User: One aspartate seems to stand out on this target, a cyclic nucleotide-binding domain-containing protein from Sphingobacteriaceae, because several binder side chains converge on it. Here are the sequences.
Target: MNTNKLRLPRVAFNNLIAFLNSFKRIDDETFKNELDSEMEYVSYSKPTVIQKENKVANKAFFCIQGMVYAYYKKETGDIVPFRIFQKGEIAVLADSFFNKRRASAGLMACADTNLLSIDSIALKQIFNNHPGAVLLAANILSCILDKDRLRNILLNLKGVDRIREFYQQFPVLALENNLQFMDKQIAAYLHMTSVNFCKLKSEVLPGII
Starting binder: MEKEELLKIAKRILDYFKYQIEQIDKSDDDDDDSKEFQRKFAKESYRQHMSMLRFLRSQVDDDDDFEELDELLKRF

This is the structural model for those sequences.
């Protein structure tokens, strides 16, 4: 038995298929084979810009490990995250990816992040060959909307309640050895000053560094 | 099936955008510069969602069954 065929790349692809199966069972081996042949596995040990602002986004990503975030830069150069993509989520700048417009935001892969990547041309051909993919993608878009609603709920909370909700949505970031985000980045995502965030965080997560 | 699901998503995208703008406009805690920055976020989120929806619509061949969806897509 060739157990080496179950190495990390096969496990990563199987994670994507399990994600897609959660919406609809994928019995089409041709569909799976095309995804397998077009997907690329990429790893980032350090924080890395994987999509620059003002460039066309030709790739969509599926998060295997770690995190990706979408961000804008202020005129001051400050980075303001506005979407966070965790393990098992799709990261894409859809307006740029589908319409070939220059991206109005950037994507950052956090430290120790592993992704599956697919090119926009390859994805379009998969849709052409597999009409059933439309409903699968519609379900994915519905999940994206659900996540954006959760962020809106979070931003309508005040003080410690906002921070408590954040860590309920991103429990991995509450771990003592979190290397994915610094307090400054979380504060920016929450529309809080770093000082106020650090002060109120101690009321939510006492004893965390 | 596809019509119903895509139309439902279109209405959710629109409702979410309207809700975001309403919350920004009602905020007493934010100055005008902060509100304008937040409107930019809301507009970009809307564009991202609608762009994916337009792509999905373009992958479906049913012309007459999509009149309501196509009307919504034309507004933006």
């Amino acid at each position: 038995m060739n157990t080496n065929k179950l190495r990390l790349p096969r496990v990563a692809f199987n994670n994507l298929i399990a994600f897609l199966n959660s919406f609809k069972r994928i019995d089409d081996e041709t569909f799976k084979n095309e995804l397998d042949s077009e997907m690329e596995y990429v790893s980032y040990s350090k924080p890395t810009v994987i999509q620059k602002e003002n460039k066309v986004a030709n790739k969509a990503f599926f998060c295997i490990q770690g995190m990706v975030y979408a961000y804008y830069k202020k005129e001051t150069g400050d980075i303001v995250p506005f979407r966070i993509f965790q393990k098992g989520e799709i990261a894409v700048l859809a307006d740029s990816f589908f319409n070939k417009r220059r991206a109005s935001a950037g994507l950052m892969a956090c430290a120790d992040t592993n992704l599956l990547s697919i090119d926009s041309i390859a994805l379009k051909q998969i849709f052409n060959n597999h009409p059933g993919a439309v409903l699968l993608a519609a379900n994915i878009l519905s999940c994206i909307l659900d996540k954006d609603r959760l962020r809106n709920i979070l931003l309508n909370l005040k003080g410690v309640d906002r921070i408590r909700e954040f860590y309920q949505q991103f429990p991995v970031l509450a771990l003592e050895n979190n290397l994915q985000f610094m307090d400054k980045q979380i504060a920016a995502y929450l529309h809080m000053t770093s000082v106020n965030f650090c002060k109120l965080k101690s009321e939510v997560l006492p004893g965390i560094i | 099936m596809e019509k119903e699901e895509l139309l439902k998503i279109a209405k959710r995208i629109l409702d979410y955008f309207k809700y975001q703008i309403e919350q920004i406009d009602k905020s007493d805690d934010d100055d005008d510069d902060s509100k304008e920055f937040q409107r930019k976020f809301a507009k970009e989120s809307y564009r991202q969602h609608m762009s994916m929806l337009r792509f999905l619509r373009s992958q479906v061949d049913d012309d007459d069954d999509f009149e309501e969806l196509d009307e919504l897509l034309k507004r933006f």
Which aspartate is it, and what surrounds it?

Expert: It is the target's D95. In the starting model, the binder's R47 forms a salt bridge with it, S51 hydrogen-bonds to it, and Q48 reaches the backbone there. Nearby, the target offers a greasy helical surface that includes F98, F127, L135, L141 and L145. Two binder helices cover the site: helix 1 runs along L135 to D148, and helix 2 spans D95 and the greasy patch. Every structure here, and every gain, loss or tie, is a computed estimate, not a measurement.

User: Is F41->Y + Q48->R + V60->I expected to increase the affinity of the binder for the target?

Expert: No; a large decrease is expected, so the starting design remains the current lead. In it, F41 packs against the target's Y72, V80 and F82, Q48 hydrogen-bonds to the backbone of A94 and D95, and V60 rests on V134. The variant has no reliable modelled pose, so its new contacts can't be read. One possible factor is that tyrosine puts a polar hydroxyl among greasy neighbors, but the three mutations aren't separated.

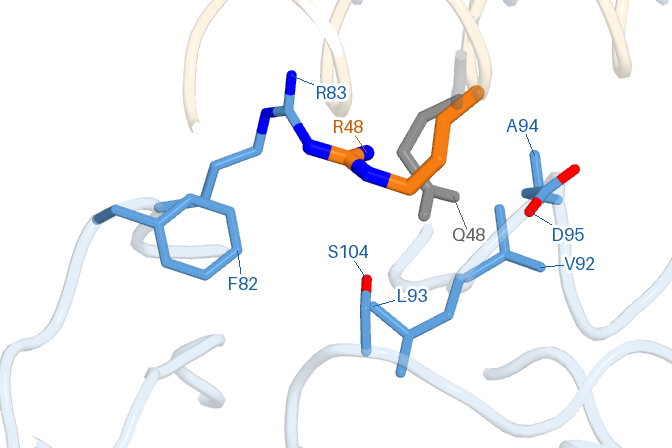
Q48->R, with the variant laid onto the earlier design's pose: old side chain gray, new one orange, and target residues including L93, A94 and D95 blue. Dashes in these pictures mark polar contacts in a single prediction; a bond that most other predictions lack is treated as absent in the text.

User: Does E5->H + R12->I + I13->L give this binder better affinity for the target than the current lead has?

Expert: No, much poorer affinity is predicted, and the lead stays. All three residues are on helix 1. E5 and I13 pack on the target's L135 and L145, while R12 pairs with D146 and hydrogen-bonds to S142. The variant's pose is too uncertain to show what replaces these contacts. Isoleucine has no charge to offer D146, which may contribute.

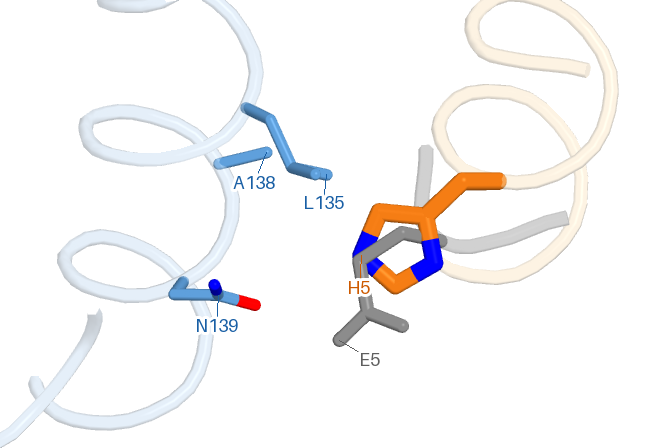
E5->H beside the target's L135, A138 and N139.

User: If we make Y19->A + S51->A + Q59->K, do we lose affinity?

Expert: No, affinity is predicted to hold about level, so the lead is unchanged. Y19 only grazed the target's N152 and N156, and A19 has no lasting contact. A51 gives up hydrogen bonds to D95 and N99 but still packs on A94 and D95. K59 keeps F127, loses V134 and gains a hydrogen bond to N128. Gains and losses may simply offset each other.

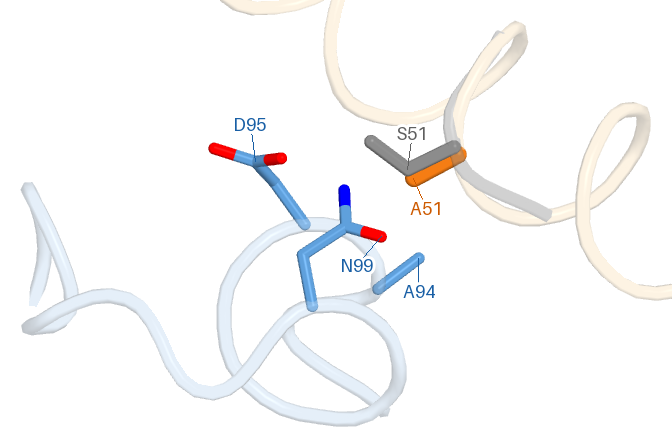
S51->A beside the target's A94, D95 and N99.

User: Tell me whether L6->Q + F37->W improves the affinity of this binder for the target.

Expert: No, affinity is predicted to drop sharply, and the lead stays. L6 sits at the edge of the interface, just reaching the target's A138, while F37 packs on K74 and V80. The model gives no dependable pose for the variant. Tryptophan is bulkier than phenylalanine and may not fit, but L6->Q could equally be responsible.

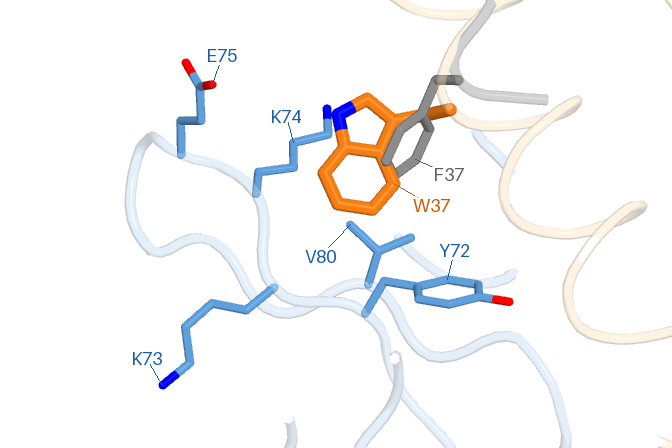
F37->W beside target residues including Y72, K74 and V80.

User: How does E5->K + R47->K change affinity for the target?

Expert: It probably raises it, and this variant becomes the current lead. K5 still packs on the target's L135, and adds packing on A138 and N139 plus a hydrogen bond to N139. K47 keeps the salt bridge with D95, without R47's closeness to the like-charged R101. Q48 and H49 each lose some packing. Less charge repulsion may help, though the two mutations are never tested apart.

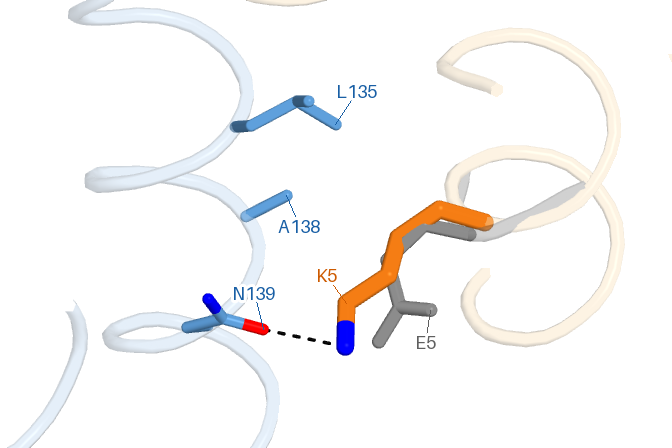
E5->K beside the target's L135, A138 and N139.

User: Is K47->P + Q48->V + M52->F expected to increase the affinity of the binder for the target?

Expert: No; a large decrease is expected, and the lead stays. P47 loses the salt bridge with the target's D95. V48 packs on D95 but gives up L93 and the hydrogen bonds to the backbone of A94 and D95. F52 keeps F98 and L141 and adds packing on A94 and D95. Proline has no charge for D95 and tends to disrupt helices, a likely handicap in helix 2. F52's own effect can't be isolated.

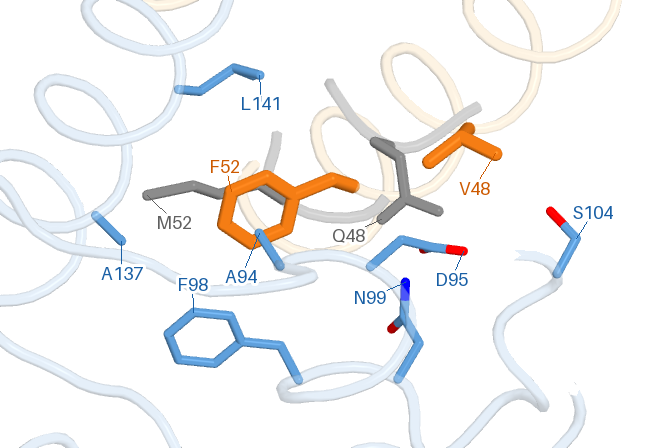
M52->F and Q48->V beside target residues including D95, F98 and L141.

User: Does Y19->K + D29->N give this binder better affinity for the target than the current lead has?

Expert: No, about equal affinity is predicted, and the lead stays. K19 makes no lasting contact, much as Y19 made only a glancing one. In the loop, D29 had a salt bridge with the target's K158, which N29 loses. Elsewhere, Q23 gains a hydrogen bond to N156. That loop salt bridge may simply contribute little.

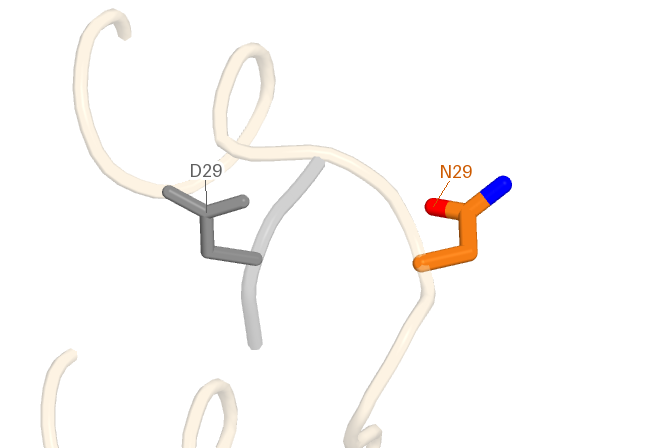
D29->N, with the old binder laid onto the new pose; no target residue is close enough to be drawn.

User: If we make Q48->M + F55->M, do we lose affinity?

Expert: Yes, affinity is predicted to fall a long way, and the lead stays. Q48 packs on the target's L93 and hydrogen-bonds to the backbone of A94 and D95, while F55 packs on F98, K124 and F127. No trustworthy pose emerges for the variant. Methionine can't replace glutamine's hydrogen bonding, and it lacks phenylalanine's aromatic ring; either loss could matter.

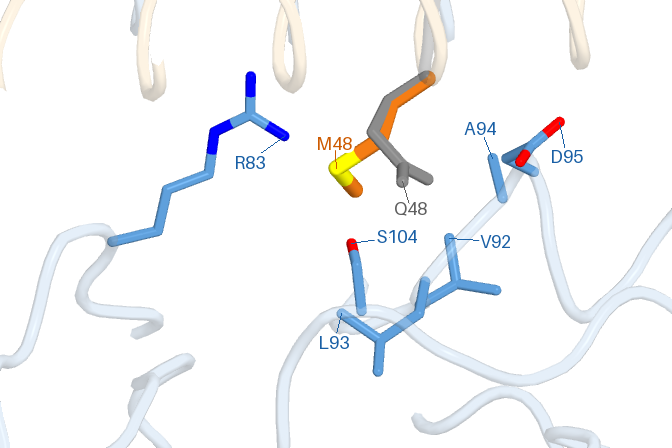
Q48->M beside target residues including L93, A94 and D95.

User: Tell me whether R12->M + E44->D + S45->P improves the affinity of this binder for the target.

Expert: No, affinity is predicted to drop, and the lead stays. M12 still packs on the target's L145 but loses the salt bridge with D146 and the hydrogen bond to S142. D44 keeps its hydrogen bond to S104 and gains contact with Y72. P45 trades a hydrogen bond to R83 for glancing touches. The lost charge at position 12 is a plausible cause, but not an isolated one.

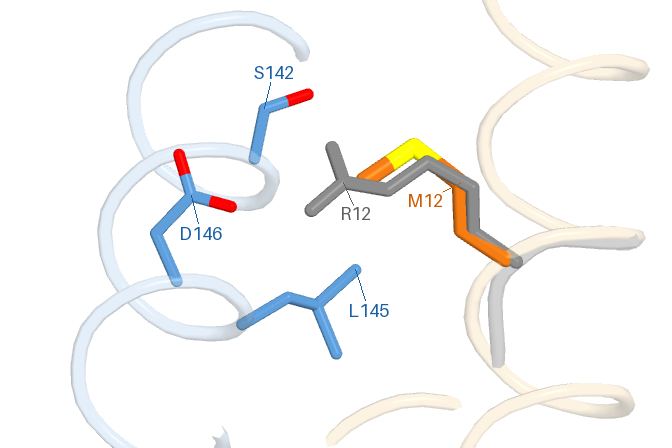
R12->M beside the target's S142, L145 and D146.

User: How does Q48->Y + H49->M change affinity for the target?

Expert: It probably lowers it greatly, and the lead stays. Y48 shifts its hydrogen bonding from the backbone of the target's A94 and D95 to that of V92, and packs on R83, V92 and A94. M49 loses hydrogen bonds to R83 and D148, while packing on L141, I144, L145 and D148. The added greasy contact apparently doesn't repay the lost polar contacts.

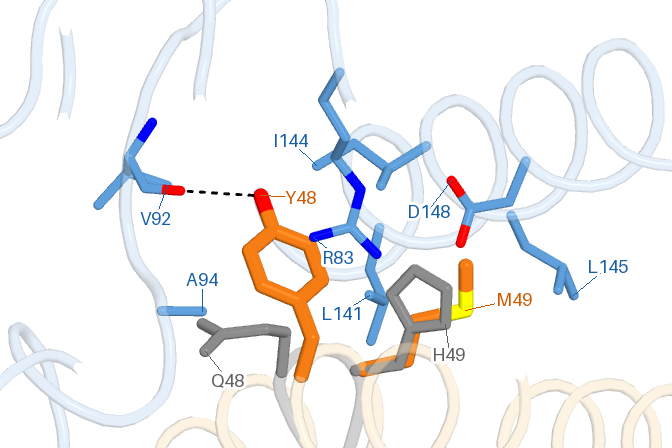
Q48->Y and H49->M beside target residues including V92, A94, L145 and D148.

User: Is R12->K + Q38->R + H49->N expected to increase the affinity of the binder for the target?

Expert: Yes, an increase is expected, and this variant becomes the current lead. K12 packs on the target's L145, although R12's bonds to S142 and D146 are no longer seen. R38 exchanges packing on H191 for packing on L155 and a hydrogen bond to N156. N49 keeps H49's hydrogen bonds to R83 and D148 and packs on L141 and L145. The new polar contact at N156 may help, but credit can't be divided.

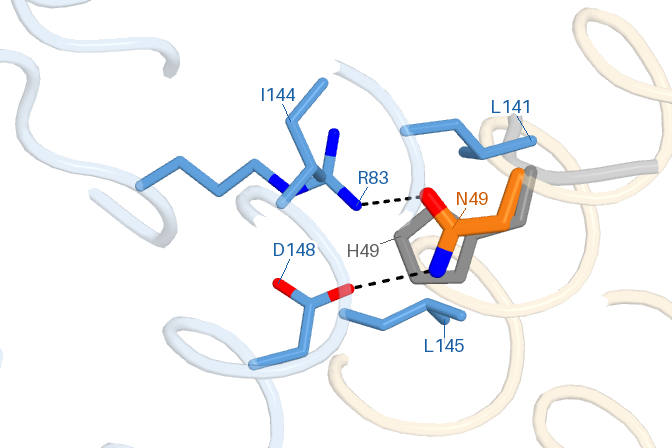
H49->N beside target residues including R83, L141, L145 and D148.

User: Does K5->V + R38->L + N49->A give this binder better affinity for the target than the current lead has?

Expert: No, poorer affinity is predicted, and the lead stays. V5 keeps the target's L135 but loses A138 and the hydrogen bond to N139. L38 merely grazes L155 and loses N156. A49 loses its hydrogen bonds to R83 and D148 and most of its packing. New hydrogen bonds from K12, Y16 and Q20 don't seem to compensate for three polar side chains becoming nonpolar.

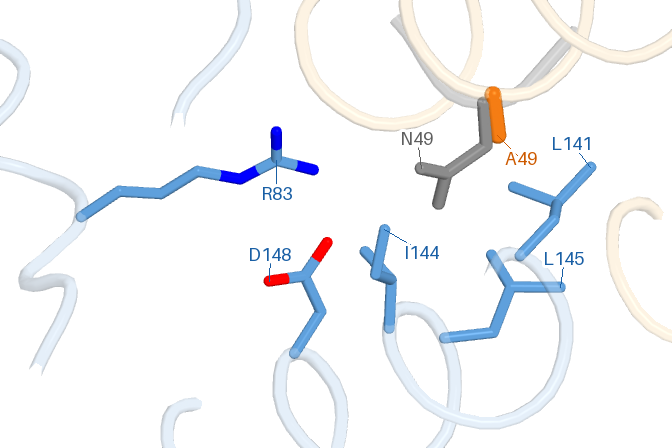
N49->A beside target residues including R83, L141, L145 and D148.

User: If we make Y16->Q + E44->F + M52->F, do we lose affinity?

Expert: No, we are predicted to gain it, and this variant becomes the current lead. Q16 still packs on the target's L145 and R149, and adds a hydrogen bond to the backbone of L145. F44 gives up a hydrogen bond to S104 but packs on F82 and L93. F52 keeps F98, A137 and L141 while adding A94 and I144. Larger aromatic side chains probably suit these greasy surfaces, though the share due to each mutation is unknown.

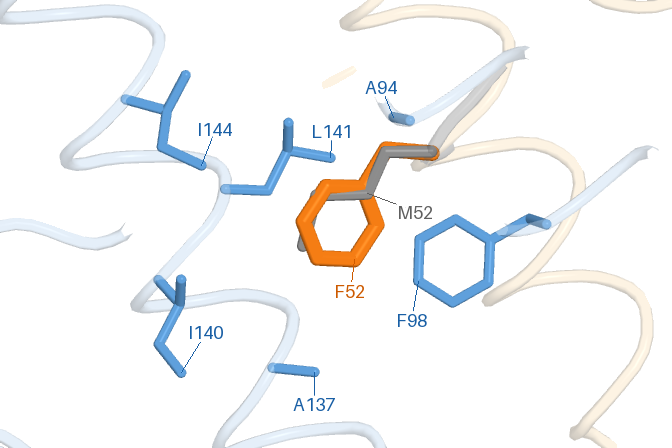
M52->F beside target residues including A94, F98, L141 and I144.

User: Tell me whether E2->Q + D29->N improves the affinity of this binder for the target.

Expert: No, affinity is predicted to stay about steady, and the lead is unchanged. Q2 packs on the target's L135 just as E2 did, and position 29 only grazes K158 with either residue. Removing two negative charges seems to matter little where neither forms a salt bridge.

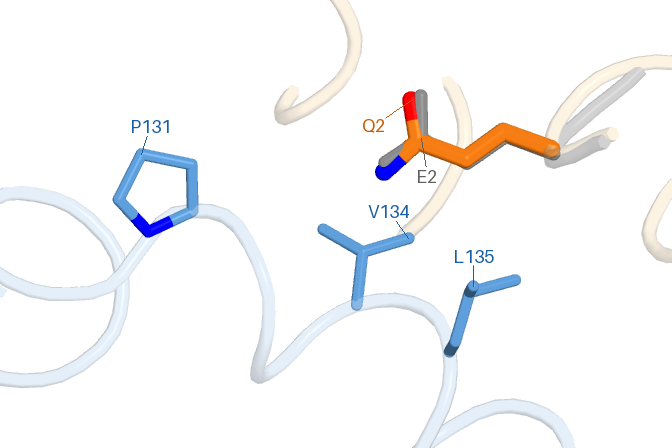
E2->Q beside the target's P131, V134 and L135.

User: How does E2->Q + Y19->K change affinity for the target?

Expert: It probably leaves it about unchanged, so the lead stays. Q2 again keeps the packing on the target's L135, and position 19 has no lasting contact before or after. Elsewhere, F44 loses L93 and K47 comes near the like-charged R101. The mutated positions themselves appear tolerant, probably because their contacts hardly change.

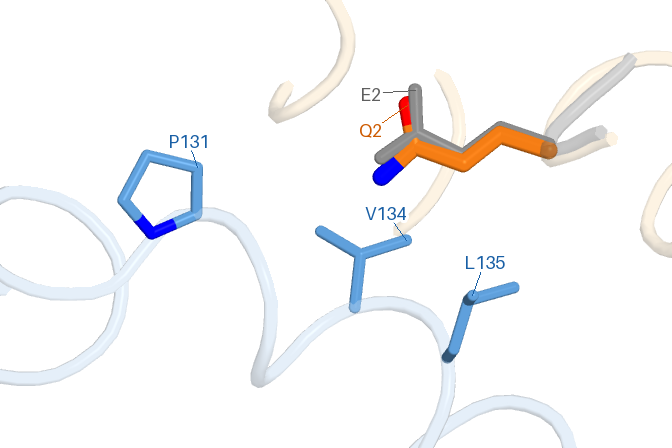
E2->Q beside the target's P131, V134 and L135, in the variant that also carries Y19->K.

User: Is I9->V + S45->K + S51->A expected to increase the affinity of the binder for the target?

Expert: No; a decrease is expected, and the lead stays. V9 keeps the target's L141 but loses A138. K45 gains a salt bridge with D148, yet sits near the like-charged R151. A51 loses its hydrogen bond to D95 while still packing there. Valine's smaller side chain and the repulsion at R151 may both count, but the contacts don't settle which mutation matters most.

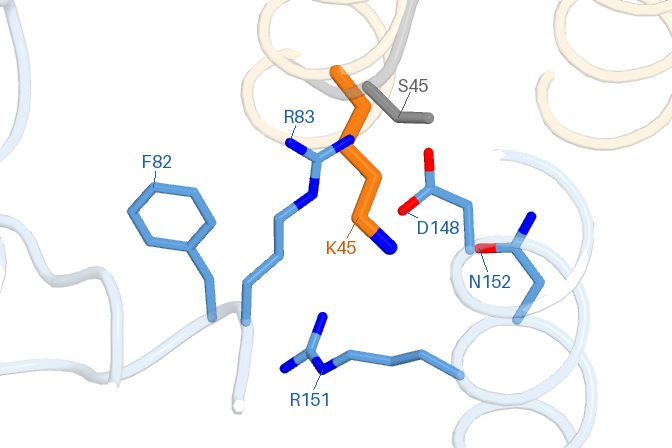
S45->K beside target residues including R83, D148 and R151.

User: Which design is the overall best, then?

Expert: The one carrying E5->K, Y16->Q, R12->K, Q38->R, E44->F, R47->K, H49->N and M52->F. It is predicted to bind far better than the starting design, with a confidently modelled interface.
Best binder: MEKEKLLKIAKKILDQFKYQIEQIDKSDDDDDDSKEFRRKFAKFSYKQNMSFLRFLRSQVDDDDDFEELDELLKRF

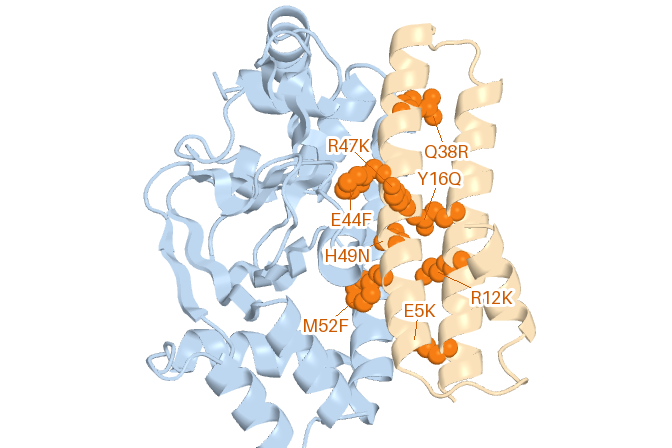
The whole final complex, target pale blue and binder pale orange, with the side chains that differ from the start as orange spheres.

User: What does this target want from a binder?

Expert: The predictions favor a greasy core framed by well-placed polar and charged contacts. Around the target's D95, they favor a positive residue at 47, with lysine in the best design, and glutamine at 48. Arginine, valine, methionine and tyrosine at 48 all appear in variants predicted far worse, though never alone.

Over the target's F98, F127 and L141, aromatic residues at 52 and 55 look suitable, and F44 covers F82 and L93. On helix 1, I9 and I13 supply greasy packing, while a positive residue at 12 suits D146; isoleucine and methionine there both accompany losses. K5 and R38 can reach N139 and N156, and N49 can hydrogen-bond to D148.

The predictions advise against proline at 47 or 45, and against swapping polar residues for greasy ones at 48 or 49. Extra positive charge near R101 or R151 also deserves caution. Positions 2, 19 and 29 seem tolerant, so changes there are expected to gain little. Because mutations were always combined, each of these preferences is a lead to test singly, not a settled rule.